Designing a minibinder for a Flavobacterium DUF4406 protein

The target is a DUF4406 domain-containing protein from Flavobacterium. Its sequence: MNKTIYIAGKVTGLPAEPTALKFKEAQDELEAKGFDVINPIELINNPKEDWDVAMNKCLEALEYCDAIFMLPCYTDSKGAMIEHRTATKLGIQIYYELETII

The site is mostly helical, with hydrophobic side chains set among charged ones. The starting binder has 85 residues: SAAAFARKEEVLGRLVDVAMEKFVEVHDADPGLSLDETTKKAFKKAKKYFSKDELDAVQAYLDDDDVLIIIKAVGKRVLKERAAQ

Modelled complex:
């Protein structure tokens, strides 16, 4: 049974393709390490979805993850900061560097 | 600045901590309230423990609606855990 890791980072206001690549690269590295991954860009496969609805879906997914991985840009994202504070209060393990995740 | 960011994170952390204490208090006093109603009452009660300057510091980067999202998400887990006891 694989542990599941949520990837958090800035999406809003960034170019879609480079941003999706950053999340995908992190996802590929985590999957290569043997983890299941929740990638919010893939989870919210609708760029027109209401922000509140998307945020609630992401937080529901985070609740069932074993850990969250914060991309370096997360401090510039309201969504990522909400996820970070929620994970802290839920006792979900928080990682900032891929090499620390075992 | 890094110092300004750290101060905002510290206030946000304390605000959420107090809000969750009030969340449990509100729920225990009136278990019939919805999750949304409990969350809003808890936040309102929690804000009374903070100065305007502290609340303004948080508001500068996460507004009230953003903070309510955090409280609700954590509160949902708290209610699930209490129901399992």
């Amino acid at each position: 049974m694989n542990k599941t890791i949520y990837i958090a980072g800035k999406v809003t206001g960034l170019p879609a393709e480079p941003t999706a690549l950053k999340f995908k690269e992190a996802q590929d590295e985590l999957e290569a390490k043997g983890f299941d991954v929740i990638n919010p860009i893939e989870l919210i496969n609708n760029p027109k979805e209401d922000w509140d609805v998307a945020m609630n879906k992401c937080l529901e997914a985070l609740e069932y993850c074993d850990a969250i991985f914060m991309l370096p840009c997360y401090t510039d994202s309201k969504g990522a900061m909400i996820e970070h504070r929620t994970a802290t209060k839920l006792g979900i393990q928080i990682y900032y560097e891929l090499e620390t995740i075992i | 600045s890094a110092a300004a960011f750290a101060r905002k994170e510290e206030v946000l952390g304390r605000l959420v901590d107090v809000a969750m204490e009030k969340f449990v208090e509100v729920h225990d006093a009136d278990p019939g309230l919805s999750l949304d109603e409990t969350t809003k009452k808890a936040f309102k009660k929690a804000k009374k423990y903070f100065s305007k300057d502290e609340l303004d510091a948080v508001q500068a980067y996460l507004d009230d609606d953003d903070v309510l999202i955090i409280i609700k998400a954590v509160g949902k887990r708290v209610l699930k855990e209490r129901a399992a006891q």

Binder helices 1 and 4 make most of the contacts, meeting the target's hydrophobic Trp51, Met81, Ile82 and Leu90, basic Lys78, Arg85 and Lys89, and acidic Glu60 and Glu63. All structures and binding outcomes here are computed, not measured.

1. Q: Binder Phe5, in helix 1, rests against target Thr75 and Met81. How does F5L stack up against the starting design on predicted binding? A: Behind it. Leucine keeps Thr75 but loses Met81, suggesting that the ring's reach toward the methionine helps in this design.

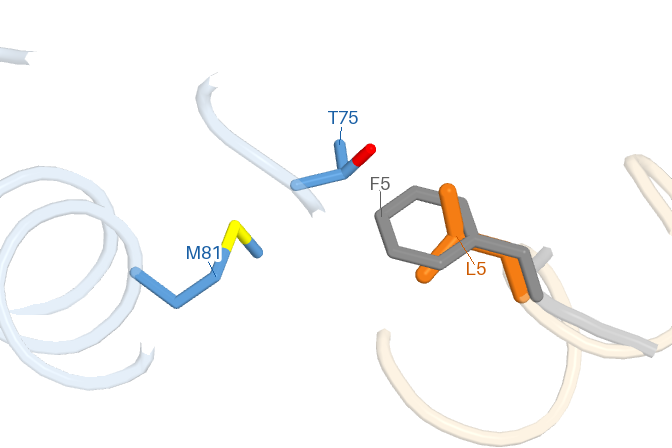
F5L near target Thr75 and Met81, with the old side chain gray, the new one orange and target residues blue. Only one of the repeated predictions is pictured each time, with dashes for its possible hydrogen bonds; a bond that most other predictions lack is treated as absent in the text.

2. Q: Binder Glu9, in helix 1, touches target Met81 and holds Arg85 through a salt bridge and a hydrogen bond from its own backbone. Would E9Y be expected to raise or lower binding? A: Lower it, by a lot. Tyrosine keeps Met81 and hydrogen-bonds to the backbone of target Thr75, apparently poor compensation for losing both links to Arg85.

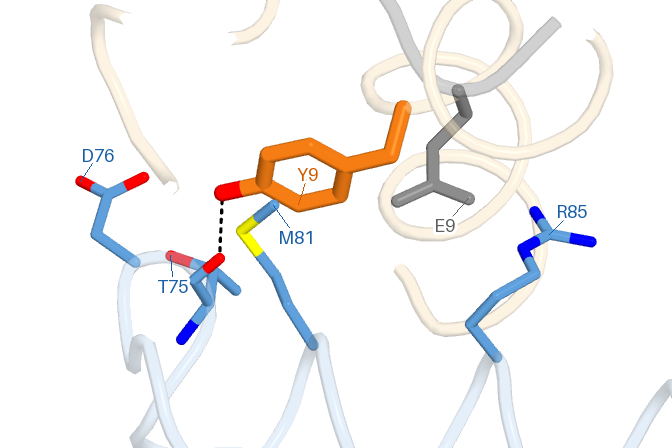
E9Y with target Thr75, Asp76, Met81 and Arg85.

3. Q: Binder Asp17, further along helix 1, forms a salt bridge with target Lys89. What would you expect D17Y to do to binding? A: Probably weaken it greatly. The candidate cannot be placed reliably, so its contacts are unknown, but removing the lysine's charge partner is a plausible cause.

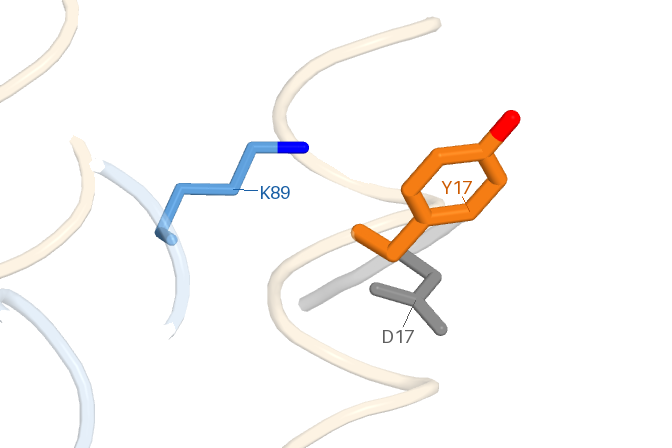
D17Y with target Lys89.

4. Q: Binder Gly13, in helix 1, only grazes target Arg85. Is G13W a predicted improvement over the running best? A: No, it's a big step backward. No dependable binding arrangement emerges. Glycine has no side chain, and there may be no room for tryptophan where the helix passes the target.

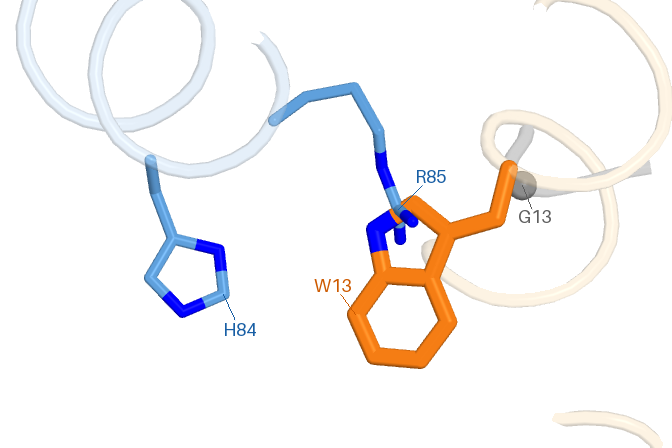
G13W laid onto the earlier design's pose, with target His84 and Arg85.

5. Q: Binder Val74, in helix 4, sits against target Lys89 and Leu90. How does V74Y compare with the running best on modelled binding? A: Behind it. Tyrosine keeps Lys89 and hydrogen-bonds to target Thr86, but the binder shifts and helix 1 loses contacts with target Arg85. The ring seems too large to fit without moving everything else.

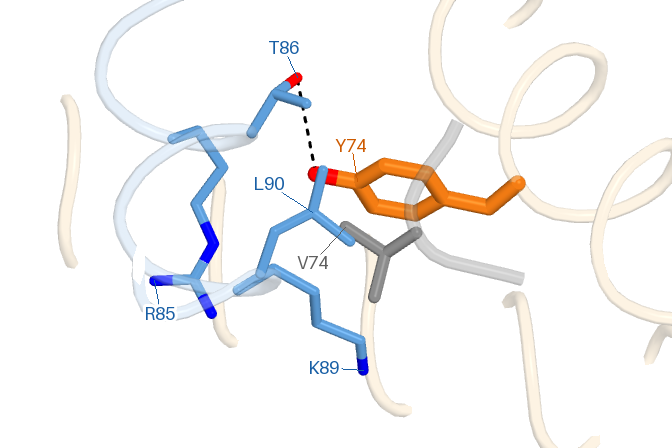
V74Y with target Arg85, Thr86, Lys89 and Leu90.

6. Q: Binder Arg77, in helix 4, touches target Leu90, forms a salt bridge with target Glu63 and hydrogen-bonds to that residue's backbone. Should we expect R77L to raise or lower binding? A: Lower it sharply. Leucine retains only Leu90, and likely suffers for offering the acidic Glu63 nothing polar or positive.

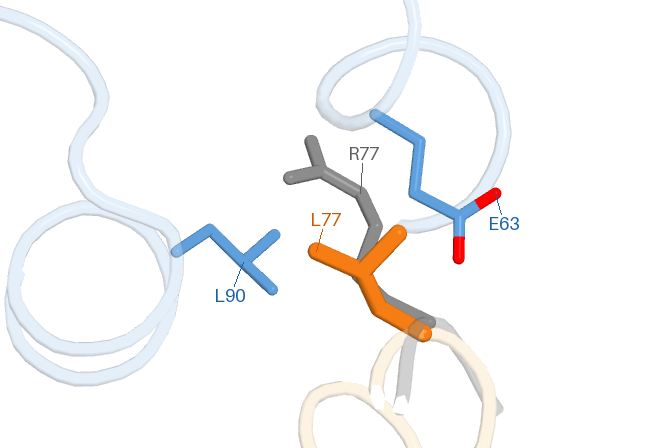
R77L with target Glu63 and Leu90.

7. Q: Binder Phe43, in helix 2, has no stable contact with the target. What is F43L predicted to do to binding, if anything? A: Strengthen it, so the change is carried forward. Leucine makes no stable contact either, and the interface does not explain the gain. An effect on the binder's own packing is possible.

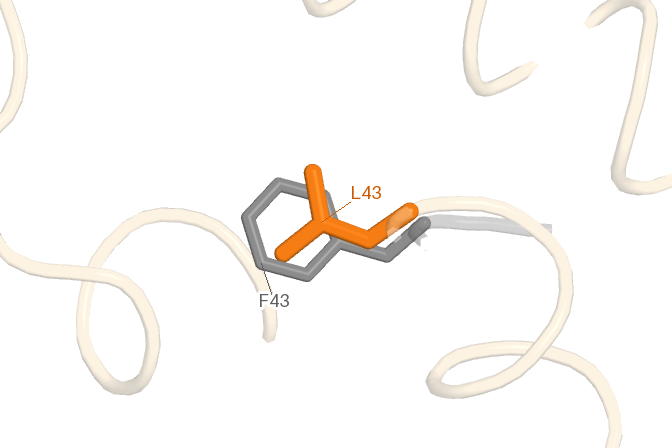
F43L, with no target residue close enough to draw.

8. Q: With Leu43 in place, binder Val74 still meets target Lys89 and Leu90. Is V74Y a predicted improvement on this background? A: No, it's a long step backward. Tyrosine lies against target Thr86 and Lys89, the binder shifts again, and its Val16 loses target Arg85 and Lys89. Crowding remains the likely reason.

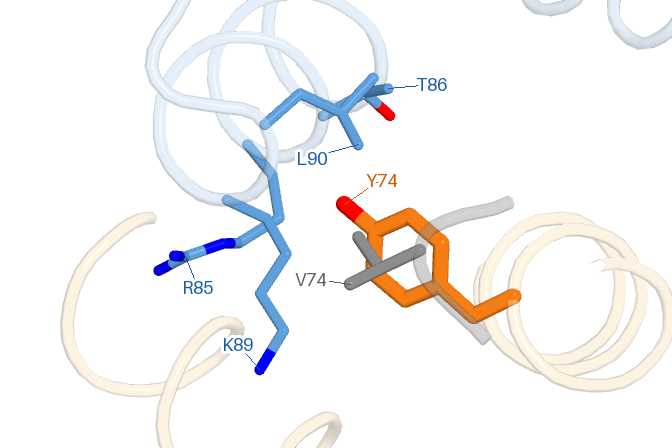
V74Y with target Arg85, Thr86, Lys89 and Leu90.

9. Q: Binder Ile69, in helix 4, contacts target Trp51, Met55 and Ile82. How does I69F stack up on predicted binding? A: Ahead, making it the running best. Phenylalanine keeps those partners and adds target Asp52, Asn56 and Leu59, while binder Ala73 also reaches Leu59. The broad ring appears to fill a largely hydrophobic patch that isoleucine only partly covers.

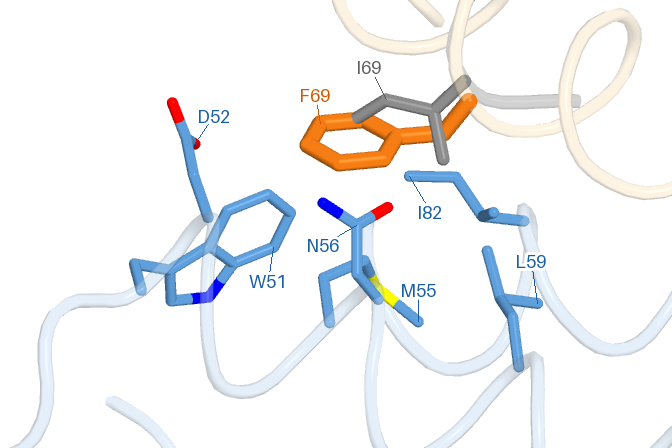
I69F with target Trp51, Asp52, Met55, Asn56, Leu59 and Ile82.

10. Q: Binder Val74 leans on target Lys89 and Leu90. Would V74A be expected to raise or lower binding? A: Neither, so valine stays. Alanine only brushes those residues, and some helix 1 contacts rearrange. Valine's own packing seems to contribute little.

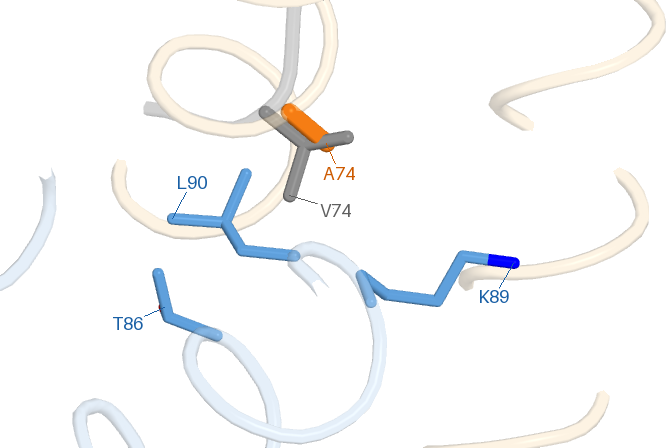
V74A with target Thr86, Lys89 and Leu90.

11. Q: Binder Arg77 lies against target Glu63 and Leu90, with its salt bridge and hydrogen bond to the former. What would you expect R77K to do to binding? A: Probably nothing, and arginine stays. Lysine touches both residues without either bond. Given the leucine result, a long, positive side chain may matter more than those exact bonds.

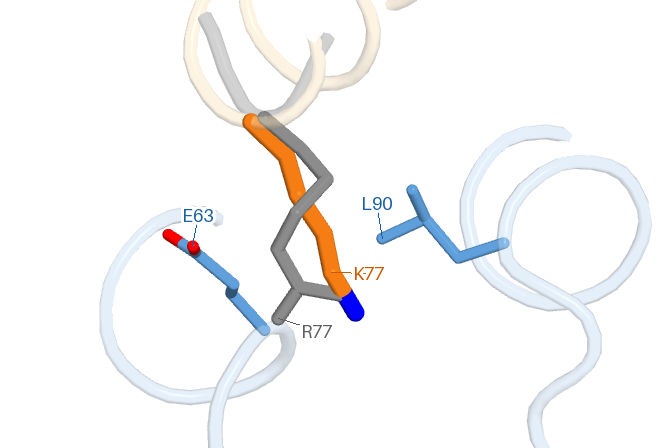
R77K with target Glu63 and Leu90.

12. Q: Binder Ile70, in helix 4, nestles against target Ile82 and Arg85. Is I70L an improvement in modelled binding? A: No, it's a major setback. Leucine loses Ile82, and binder Val16 and Ala73 lose their target contacts too. Since the two side chains are the same size, leucine's different branching probably disturbs how the helices sit.

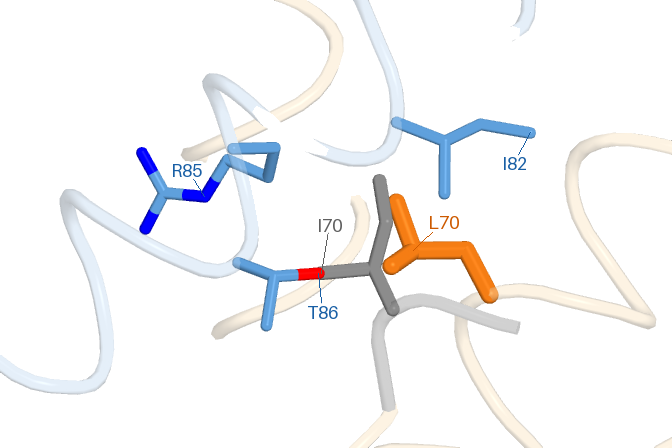
I70L with target Ile82, Arg85 and Thr86.

13. Q: Binder Val74 offers a nonpolar surface to target Lys89 and Leu90. How does V74E compare with the running best on predicted binding? A: Behind it. Glutamate forms a salt bridge with target Arg85, but the binder moves and its Glu9 and Leu12 lose their hold on that arginine. The new acid may be competing for a partner already in use.

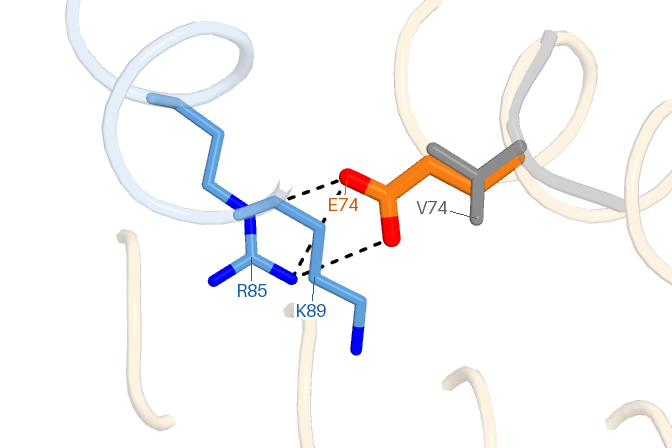
V74E with target Arg85 and Lys89, the old binder laid onto the new pose.

14. Q: Binder Lys8, in helix 1, makes no lasting target contact. Would K8F be expected to raise or lower binding? A: Raise it, most likely, and the change is kept. Phenylalanine settles on target Met81, while binder Glu9 gives up Met81 and its salt bridge to target Arg85. Aromatic rings pair well with methionine, which plausibly outweighs those losses.

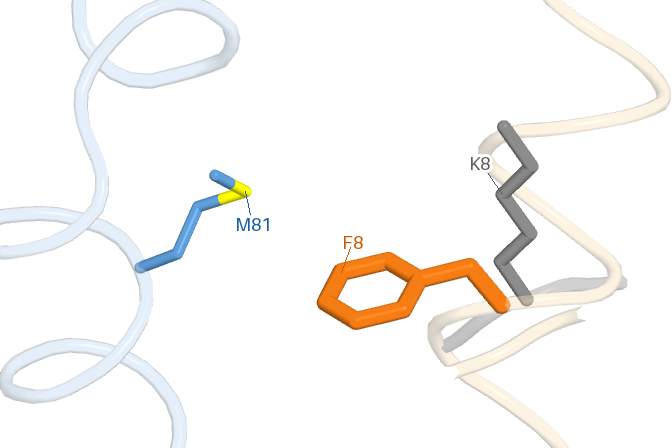
K8F with target Met81.

15. Q: Binder Asp63, in the loop before helix 4, forms a salt bridge with target Lys78. What is D63E predicted to do to binding? A: Very little, so aspartate stays. The longer acid hardly meets Lys78, and binder Leu62 loses target Ile82. The bridge may be dispensable because binder Asp66 also pairs with that lysine.

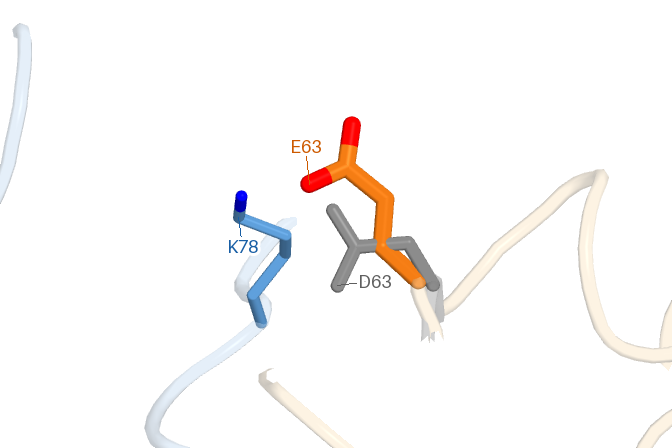
D63E with target Lys78.

16. Q: Binder Ile70 still contacts target Ile82 and Arg85. Is I70A a predicted improvement? A: No, it's on par, and isoleucine stays. Alanine just skims target Ile82, Arg85 and Thr86. A small side chain seems easier to accommodate here than a differently shaped one, although the leucine candidate lacked Phe8.

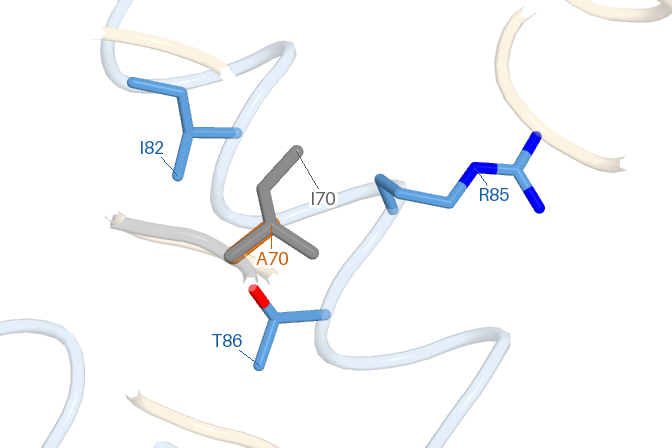
I70A with target Ile82, Arg85 and Thr86.

17. Q: Binder Lys76, in helix 4, makes a salt bridge with target Glu60. How does K76A stack up on computed binding? A: Roughly level, and it is not adopted. Alanine has no persistent target contact. The bridge apparently adds little, as is common for charge pairs exposed to water.

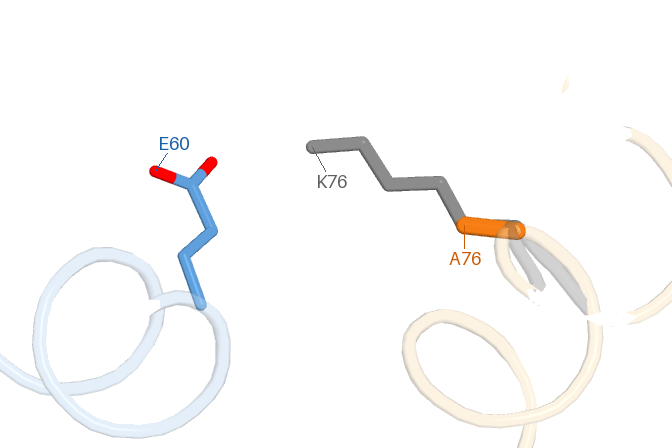
K76A with target Glu60.

18. Q: Binder Phe5 still touches target Thr75 and Met81. Should we expect F5V to raise or lower binding? A: Neither, and phenylalanine stays. Valine loses Met81 and scarcely reaches Thr75. Unlike the F5L candidate, this one has binder Phe8 to cover Met81, which may make the ring at position 5 redundant.

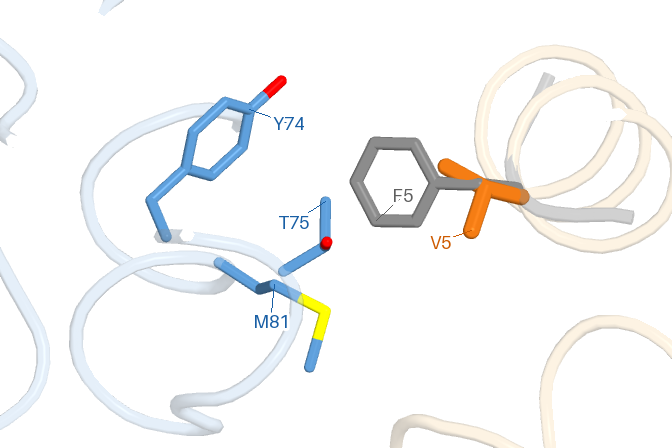
F5V with target Tyr74, Thr75 and Met81.

19. Q: Binder Lys76 remains paired with target Glu60. Is K76Y an improvement in predicted binding? A: No, it's on par, so lysine stays. Tyrosine gives up the salt bridge and only glances off target Glu63, again suggesting a position that contributes little.

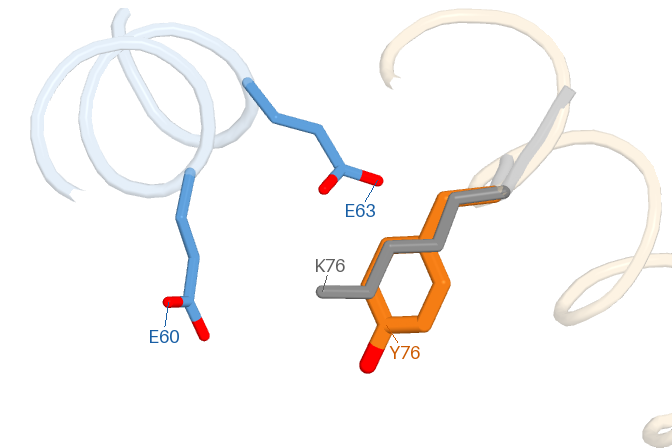
K76Y with target Glu60 and Glu63.

The best design overall combines F43L, I69F and K8F. It is predicted to bind far better than the start, and its interface is modelled with confidence. Its sequence: SAAAFARFEEVLGRLVDVAMEKFVEVHDADPGLSLDETTKKALKKAKKYFSKDELDAVQAYLDDDDVLFIIKAVGKRVLKERAAQ

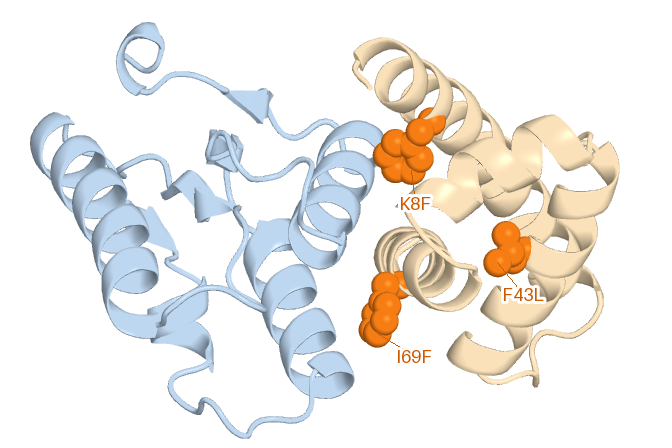
The final complex, with the target pale blue, the binder pale orange and side chains that differ from the start as orange spheres.

What does this target want from a binder? The predictions favor aromatic rings on its hydrophobic patches: binder Phe69 against target Trp51, Met55, Leu59 and Ile82, and binder Phe8 against target Met81. They also favor leucine over phenylalanine at binder position 43, for reasons the contacts do not reveal.

Around those patches, they favor complementary charge: binder Glu9 beside target Arg85, binder Asp17 beside target Lys89, and arginine or lysine at binder position 77 facing target Glu63. The two acids are compared only with tyrosine, so avoiding bulk may matter as much as charge there. Binder positions 63 and 76 tolerate the changes tried, and position 5 accepts valine with Phe8 present.

Where the helices run close to the target, the predictions favor compact side chains of a fitting shape: glycine at binder position 13, isoleucine or alanine at 70, and valine or alanine at 74. They argue against tryptophan at 13, leucine at 70 or 77, and tyrosine or glutamate at 74, where a new hydrogen bond or salt bridge does not appear to repay shifting the rest of the interface.